Minibinder substitutions against a putative pyridoxamine 5'-phosphate oxidase-related protein

The target is a putative pyridoxamine 5'-phosphate oxidase-related protein from Actinomycetes.

Target sequence: MIDGEIGERLALAQTAWFTSVRPDRSPHTVPVWFVHDEAGLWVASSPSSRKIANVRLNDQVSLAVDGSGGEPLVALAGADILDDVPDHPRVVANFARKYGGFDITTESYSGPLVLLRLTITRWLLEGSAQ

Starting binder sequence: GDSDDEGGLDQLERNDVLEAARFQAHWLVKQIEKNYNMVVNSARRGRLSAEEIERKLDRMEEDIRELREVYRTHPEVGVTPEAVEAMAAAEALR

Structure prediction before any mutation:
């Protein structure tokens, strides 16, 4: 569950570092845009990306928000790939609100975007609270 | 295919990099526009000090430099009319 101080930190963070596992078991880390709600984290991604291909084979991921200006947040999560982006209108609205009108239903250069729904399994670092 | 996995960045990794570059360019345009509007509104209403205005002008110059670097290193991103307008407006303030 995400609420309180962690939620405020996630709302302020513009990017996060998303780590997934390649088929050869090496790590792949890229910056992503994300939103959160009370249930977890959501990442918008091109479906033909390394992170999506990695998640199809291994759904264990991590997401980190750096500590510039505050304590870092590091989450371990399971990832679900959701192809039906327009069926998640609150998530679509959250991306637009956080990122200056960014419309994940139309922002695509290689096909329609997909959503990664991240269900947090553990916080490794959760700032100064706890 | 198979050749994408044999060395260097494969096509899937290139797609991750391109996606990140597109998001970065979008964000930089929005930051330039935001700071432009704050400076223009302050000039009309006097709400920012001269020092605060100078810092915002410096930030816009930095963001423009970074945005041009994104376009230089990732030409596939493509310069949008919004980006051209935002950079031109910000540069005119100096």
């Amino acid at each position: 569950m995400i609420d309180g101080e962690i939620g405020e930190r996630l709302a302020l963070a513009q990017t996060a570092w998303f780590t997934s596992v390649r088929p050869d078991r090496s790590p792949h880390t890229v910056p992503v845009w994300f939103v959160h709600d009370e249930a977890g984290l959501w990442v918008a991604s091109s479906p033909s990306s390394r992170k999506i291909a990695n998640v199809r084979l291994n759904d264990q991921v991590s997401l980190a928000v750096d500590g510039s200006g505050g304590e870092p947040l590091v989450a371990l999560a399971g990832a679900d790939i959701l192809d039906d982006v327009p069926d998640h209108p609150r998530v679509v609205a959250n991306f637009a609100r956080k990122y200056g009108g960014f419309d994940i239903t139309t922002e695509s250069y290689s096909g329609p975007l997909v959503l990664l729904r991240l269900t947090i399994t553990r916080w490794l670092l959760e700032g100064s609270a706890q | 295919g198979d050749s994408d996995d044999e060395g260097g960045l494969d096509q899937l990794e290139r797609n991750d990099v391109l996606e990140a570059a597109r998001f970065q360019a979008h964000w930089l345009v929005k930051q330039i526009e935001k700071n432009y509007n704050m400076v223009v509104n302050s000039a009309r209403r006097g709400r920012l000090s001269a020092e605060e205005i100078e810092r915002k002008l410096d930030r816009m110059e930095e963001d423009i430099r970074e945005l041009r670097e994104v376009y230089r290193t990732h030409p596939e991103v493509g310069v949008t009319p919004e980006a051209v307008e935002a950079m031109a407006a910000a540069e005119a303030l100096r």

All structures here are predicted, and every outcome is computed from the modelled interface rather than measured.

The first candidate is E19L/R22M/F23W, and its predicted affinity declines relative to the starting design. On the binder's first helix, E19 forms a salt bridge with target K51 and hydrogen-bonds to the backbone of target S46; leucine can do neither. Binder M22 still lies against target Y109, and binder W23 adds a contact with target A44. The lost polar bonds are a plausible cause, though no substitution is tested alone.

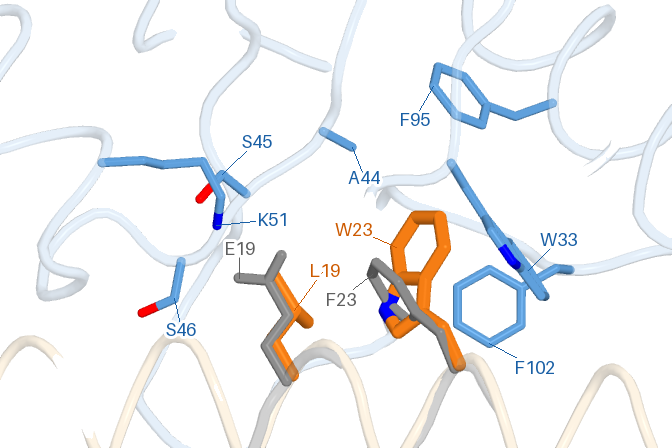
F23W and E19L near target W33, A44, S46 and K51, with old side chains in gray, new ones in orange and target residues in blue. Each close-up shows one of several predicted models, with close polar atoms joined by dashes; the text goes by what most predictions agree on, which may be fewer bonds.

Following E13H/R22W, the modelled complex shows improved binding. Binder R22 touches only target Y109, whereas tryptophan spreads across target F102, E107, S108 and Y109, a partly aromatic patch that should suit its broad ring. Binder H13 trades a salt bridge with target R22 for a hydrogen bond and packing with target H28. Both substitutions are carried forward in the running best.

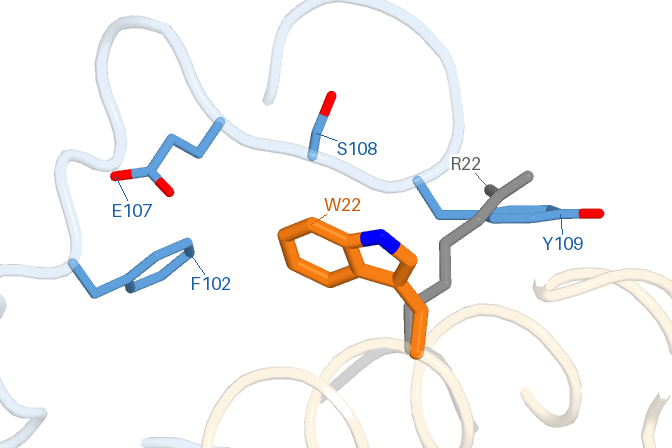
R22W with target F102, E107, S108 and Y109.

With D10Y/K30Y, the predicted interaction is severely undermined. Binder D10 pairs with target R22 and R50, while tyrosine there finds no stable contact. Binder Y30 rests against target G100, which lysine only grazes, but this apparently cannot make up for removing an acid beside two arginines.

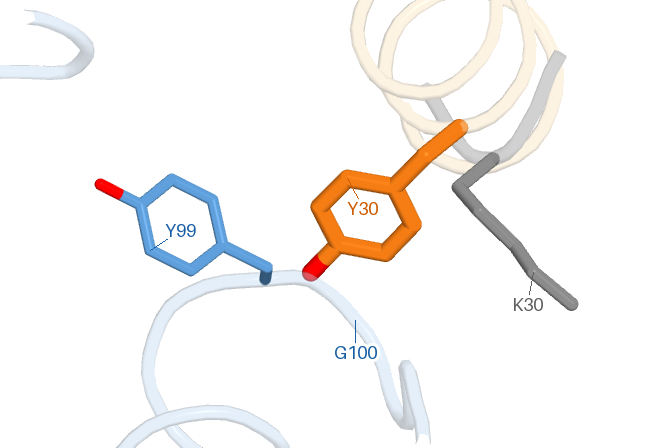
K30Y with target Y99 and G100.

For D16L/E19G, predicted affinity is badly compromised. In the running best, binder D16 and E19 both pair with target K51, and D16 also hydrogen-bonds to the backbone of target R50 and K51. The candidate cannot be placed reliably on the target, suggesting that one or both acids hold the helix in position.

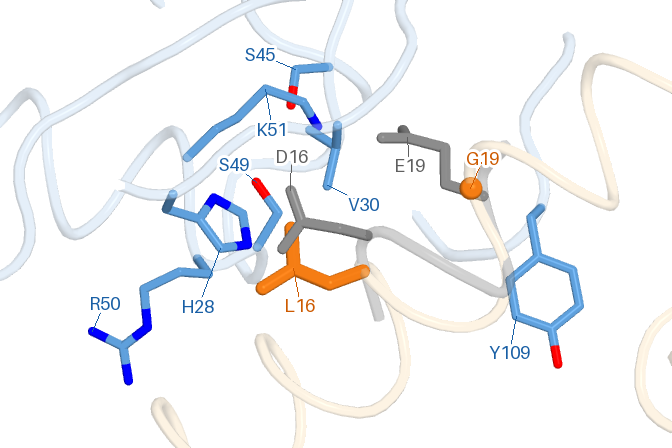
D16L/E19G laid onto the earlier design's pose, with target H28, S45, R50 and K51.

Next to the running best, G1V/D10E/L18F is predicted to bind far worse. Binder position 1 stays off the target, and F18 meets target Y109 as leucine does. Binder E10 keeps its charge but loses the salt bridges to target R22 and R50, so side-chain length may matter here. The backbone hydrogen bond from binder D4 to target R50 also disappears.

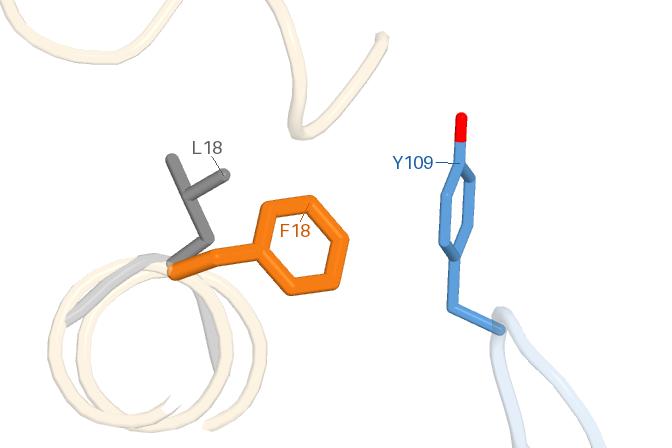
L18F with target Y109.

In silico, the affinity of D4Q/H13Q/W27Y falls below that of the running best. Binder Q4, in the opening loop, loses the backbone bond to target R50, and binder Q13 moves its hydrogen bond from target H28 to target R22. Binder Y27 keeps tryptophan's partners, target Q14, W33 and Y99, although its smaller ring may cover them less fully.

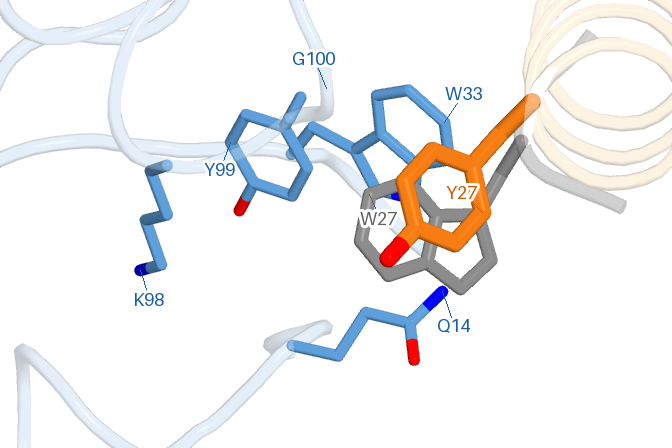
W27Y with target Q14, W33 and Y99.

After L12F/D16L, the complex shows greatly impaired binding in the prediction. Binder L12 normally lies along target S48, S49 and R50, beside the polar network of binder D16. No dependable binding arrangement emerges, just as with the earlier candidate containing D16L. That points to the missing aspartate, though the bulkier F12 may contribute.

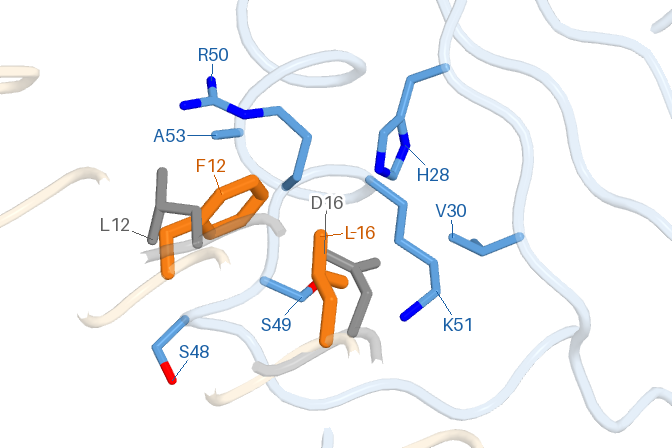
D16L and L12F laid onto the earlier design's pose, with target H28, S49, R50 and K51.

S3L/N15G/Q24L weakens the modelled interaction. Binder position 3 has no lasting contact either way, but the other two substitutions each remove a hydrogen-bonding amide. Binder N15 bonds to the backbone of target S48, which glycine only brushes, and binder Q24 bonds to target Q14, a contact leucine loses. Glycine may also loosen the helix.

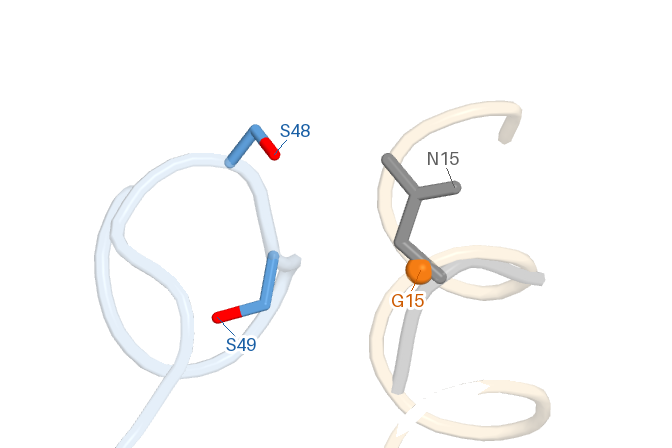
N15G with target S48 and S49.

For H13E/H26V/R72A, computed affinity is improved. Binder E13 regains its salt bridge with target R22 and sits against target H28 and R50, while binder D16 recovers hydrogen bonds to target H28 and S49. Binder V26 exchanges histidine's hydrogen bond to target E107 for nonpolar contact with target W33 and F102, and binder K30 gains a bond to the backbone of target G100. Position 72, on the binder's second helix, has no steady contact before or after, so the gain more likely comes from position 13, 26 or both. All three substitutions enter the running best.

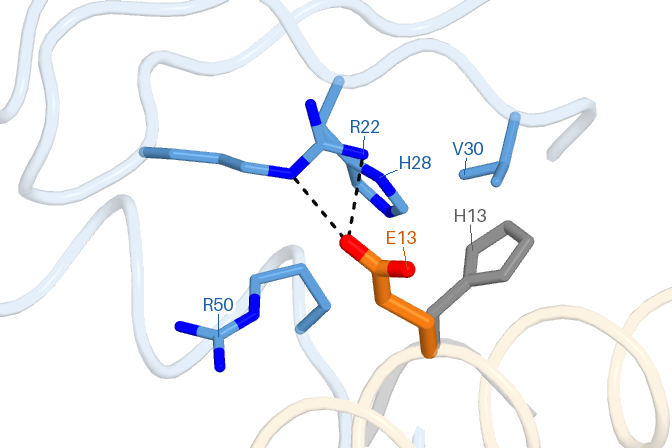
H13E with target R22, H28, V30 and R50.

Compared with this new running best, L9A/E13D/W22R is expected to bind worse. Binder A9 only skims target R50, and binder D13 forms salt bridges with target R22 and R50. The clearest loss is at binder position 22, where arginine keeps target Y109 but gives up F102, E107 and S108.

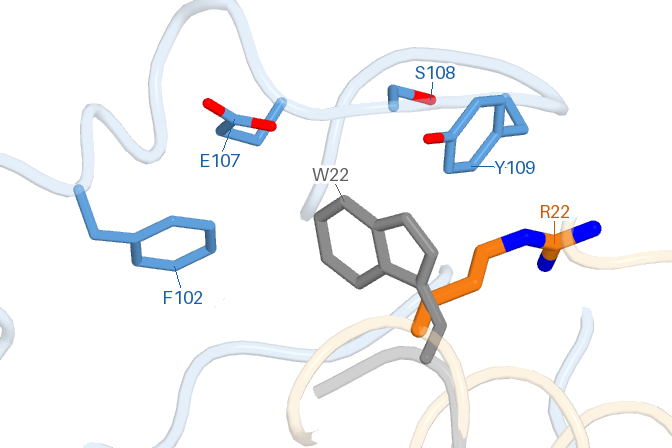
W22R with target F102, E107, S108 and Y109.

The computed affinity of D16F/F23W drops far below that of the running best. The candidate has no trustworthy placement, so its contacts cannot be read. Binder F23 ordinarily meets target W33 and F102, and tryptophan keeps both in the first candidate. Suspicion therefore falls on D16F, which puts a large nonpolar ring where a small acid bonds to target H28, S49, R50 and K51.

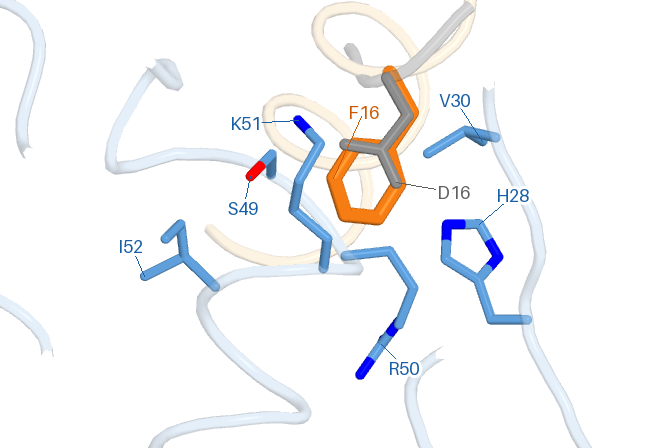
D16F laid onto the earlier design's pose, with target H28, V30, S49, R50 and K51.

Following L12R/D16E/F23Y, predicted binding is sharply impaired. Binder R12 gains a hydrogen bond to the backbone of target S48 but brings a positive charge close to target R50. Binder E16 retains the salt bridge with target K51 yet loses the hydrogen bonds to target H28 and S49. Binder Y23 keeps the same aromatic partners, so charge repulsion and the longer acid seem the likelier causes.

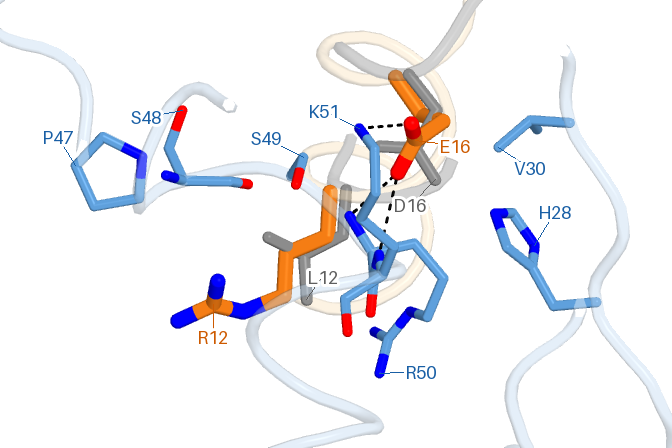
D16E and L12R with target H28, S48, S49, R50 and K51.

With L9V/W22R, the computed interaction is much weaker. Binder position 9 stays uninvolved, and arginine at binder position 22 again holds only target Y109. Binder V26 also loses target F102, and binder W27 loses target W33. This second decline with W22R supports a role for the tryptophan, and the additional lost packing may explain the steeper fall.

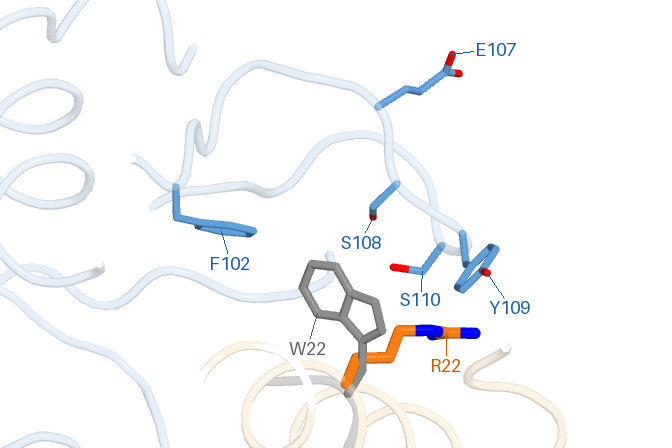
W22R with target F102, E107, S108, Y109 and S110.

For L9Y/E19M/A20K, modelled affinity is heavily compromised, and the binder's position on the target becomes uncertain. Binder L9 has no stable contact to lose, but methionine cannot replace the polar bonds from binder E19 to target S46 and K51. Binder A20 fits against target P31, where a long, charged lysine may be hard to accommodate.

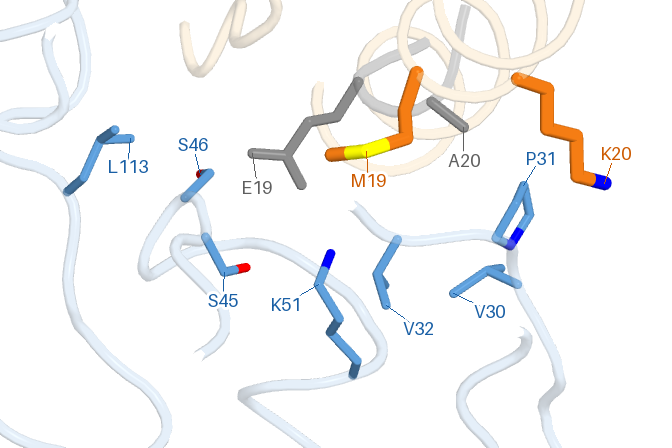
E19M and A20K with target P31, S45, S46 and K51.

Beside the running best, E13L/K30T is predicted to bind less well. Binder L13 cannot form the salt bridge with target R22 and hardly reaches target H28 and R50. Binder K30 stretches along target Y99, G100 and F102 and bonds to the G100 backbone, whereas the short threonine only grazes G100. Either loss could account for the decline.

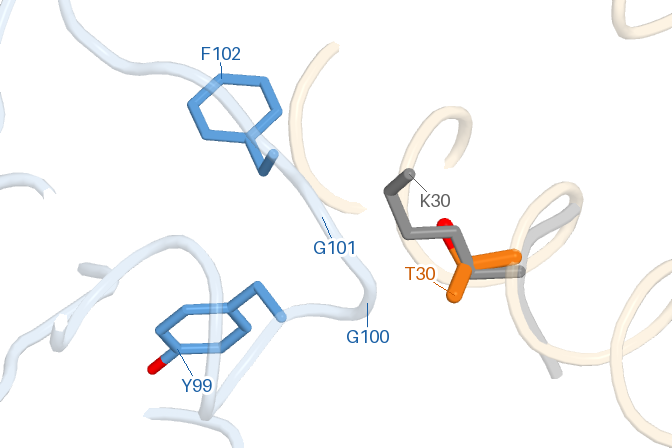
K30T with target Y99, G100, G101 and F102.

In silico, the affinity of L12V/E13R declines steeply relative to the running best. Binder V12 preserves leucine's contacts with target S49 and R50. Binder R13 loses the salt bridge with target R22 and scarcely meets target R50, and binder N15 loses its bond to target S48. Reversing a charge beside two target arginines is the more likely problem.

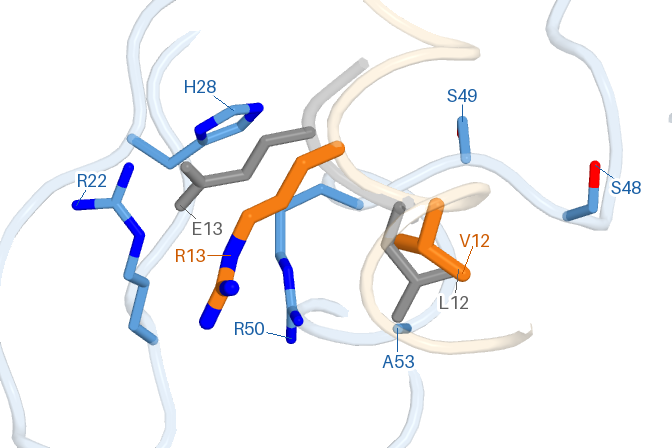
L12V/E13R with target R22, H28, S49 and R50.

The best design overall is the one produced by H13E/H26V/R72A. Because position 13 returns to glutamate, it differs from the start by R22W/H26V/R72A, and it is predicted to bind far better than the starting design.

Final binder sequence: GDSDDEGGLDQLERNDVLEAAWFQAVWLVKQIEKNYNMVVNSARRGRLSAEEIERKLDRMEEDIRELREVYATHPEVGVTPEAVEAMAAAEALR

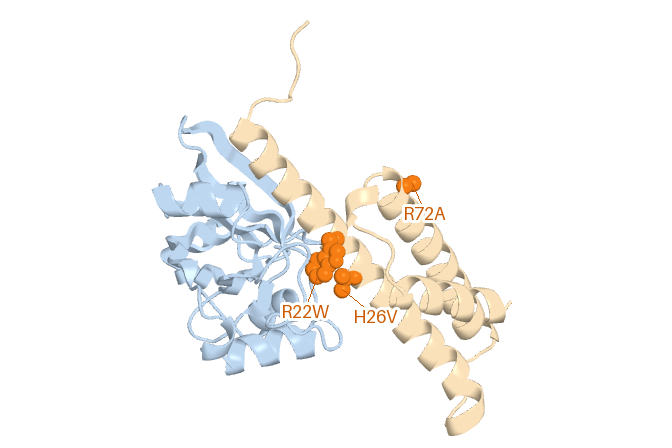
The whole final complex, with the target in pale blue, the binder in pale orange and side chains that differ from the start as orange spheres.

The predictions favor a binder whose first helix presents an acidic stretch followed by a largely aromatic one. Binder E13, D16 and E19 face the basic and polar region around target R22, H28, R50 and K51. Aspartate looks especially well suited to position 16, where every candidate with a nonpolar replacement lacks a reliable placement. Around these acids, the favored binder keeps leucine at 12, a hydrogen-bonding asparagine at 15 and a small alanine at 20. Further along, it has tryptophan at 22 against target F102 and E107 to Y109, hydrophobic F23, V26 and W27 around target W33, and a long lysine at 30 reaching target G100.

The predictions disfavor removing the binder's interface acids, lengthening D16, placing positive charge at 12, 13 or 20, and returning position 22 to arginine. Every candidate combines substitutions, so each of these single-position preferences is an inference.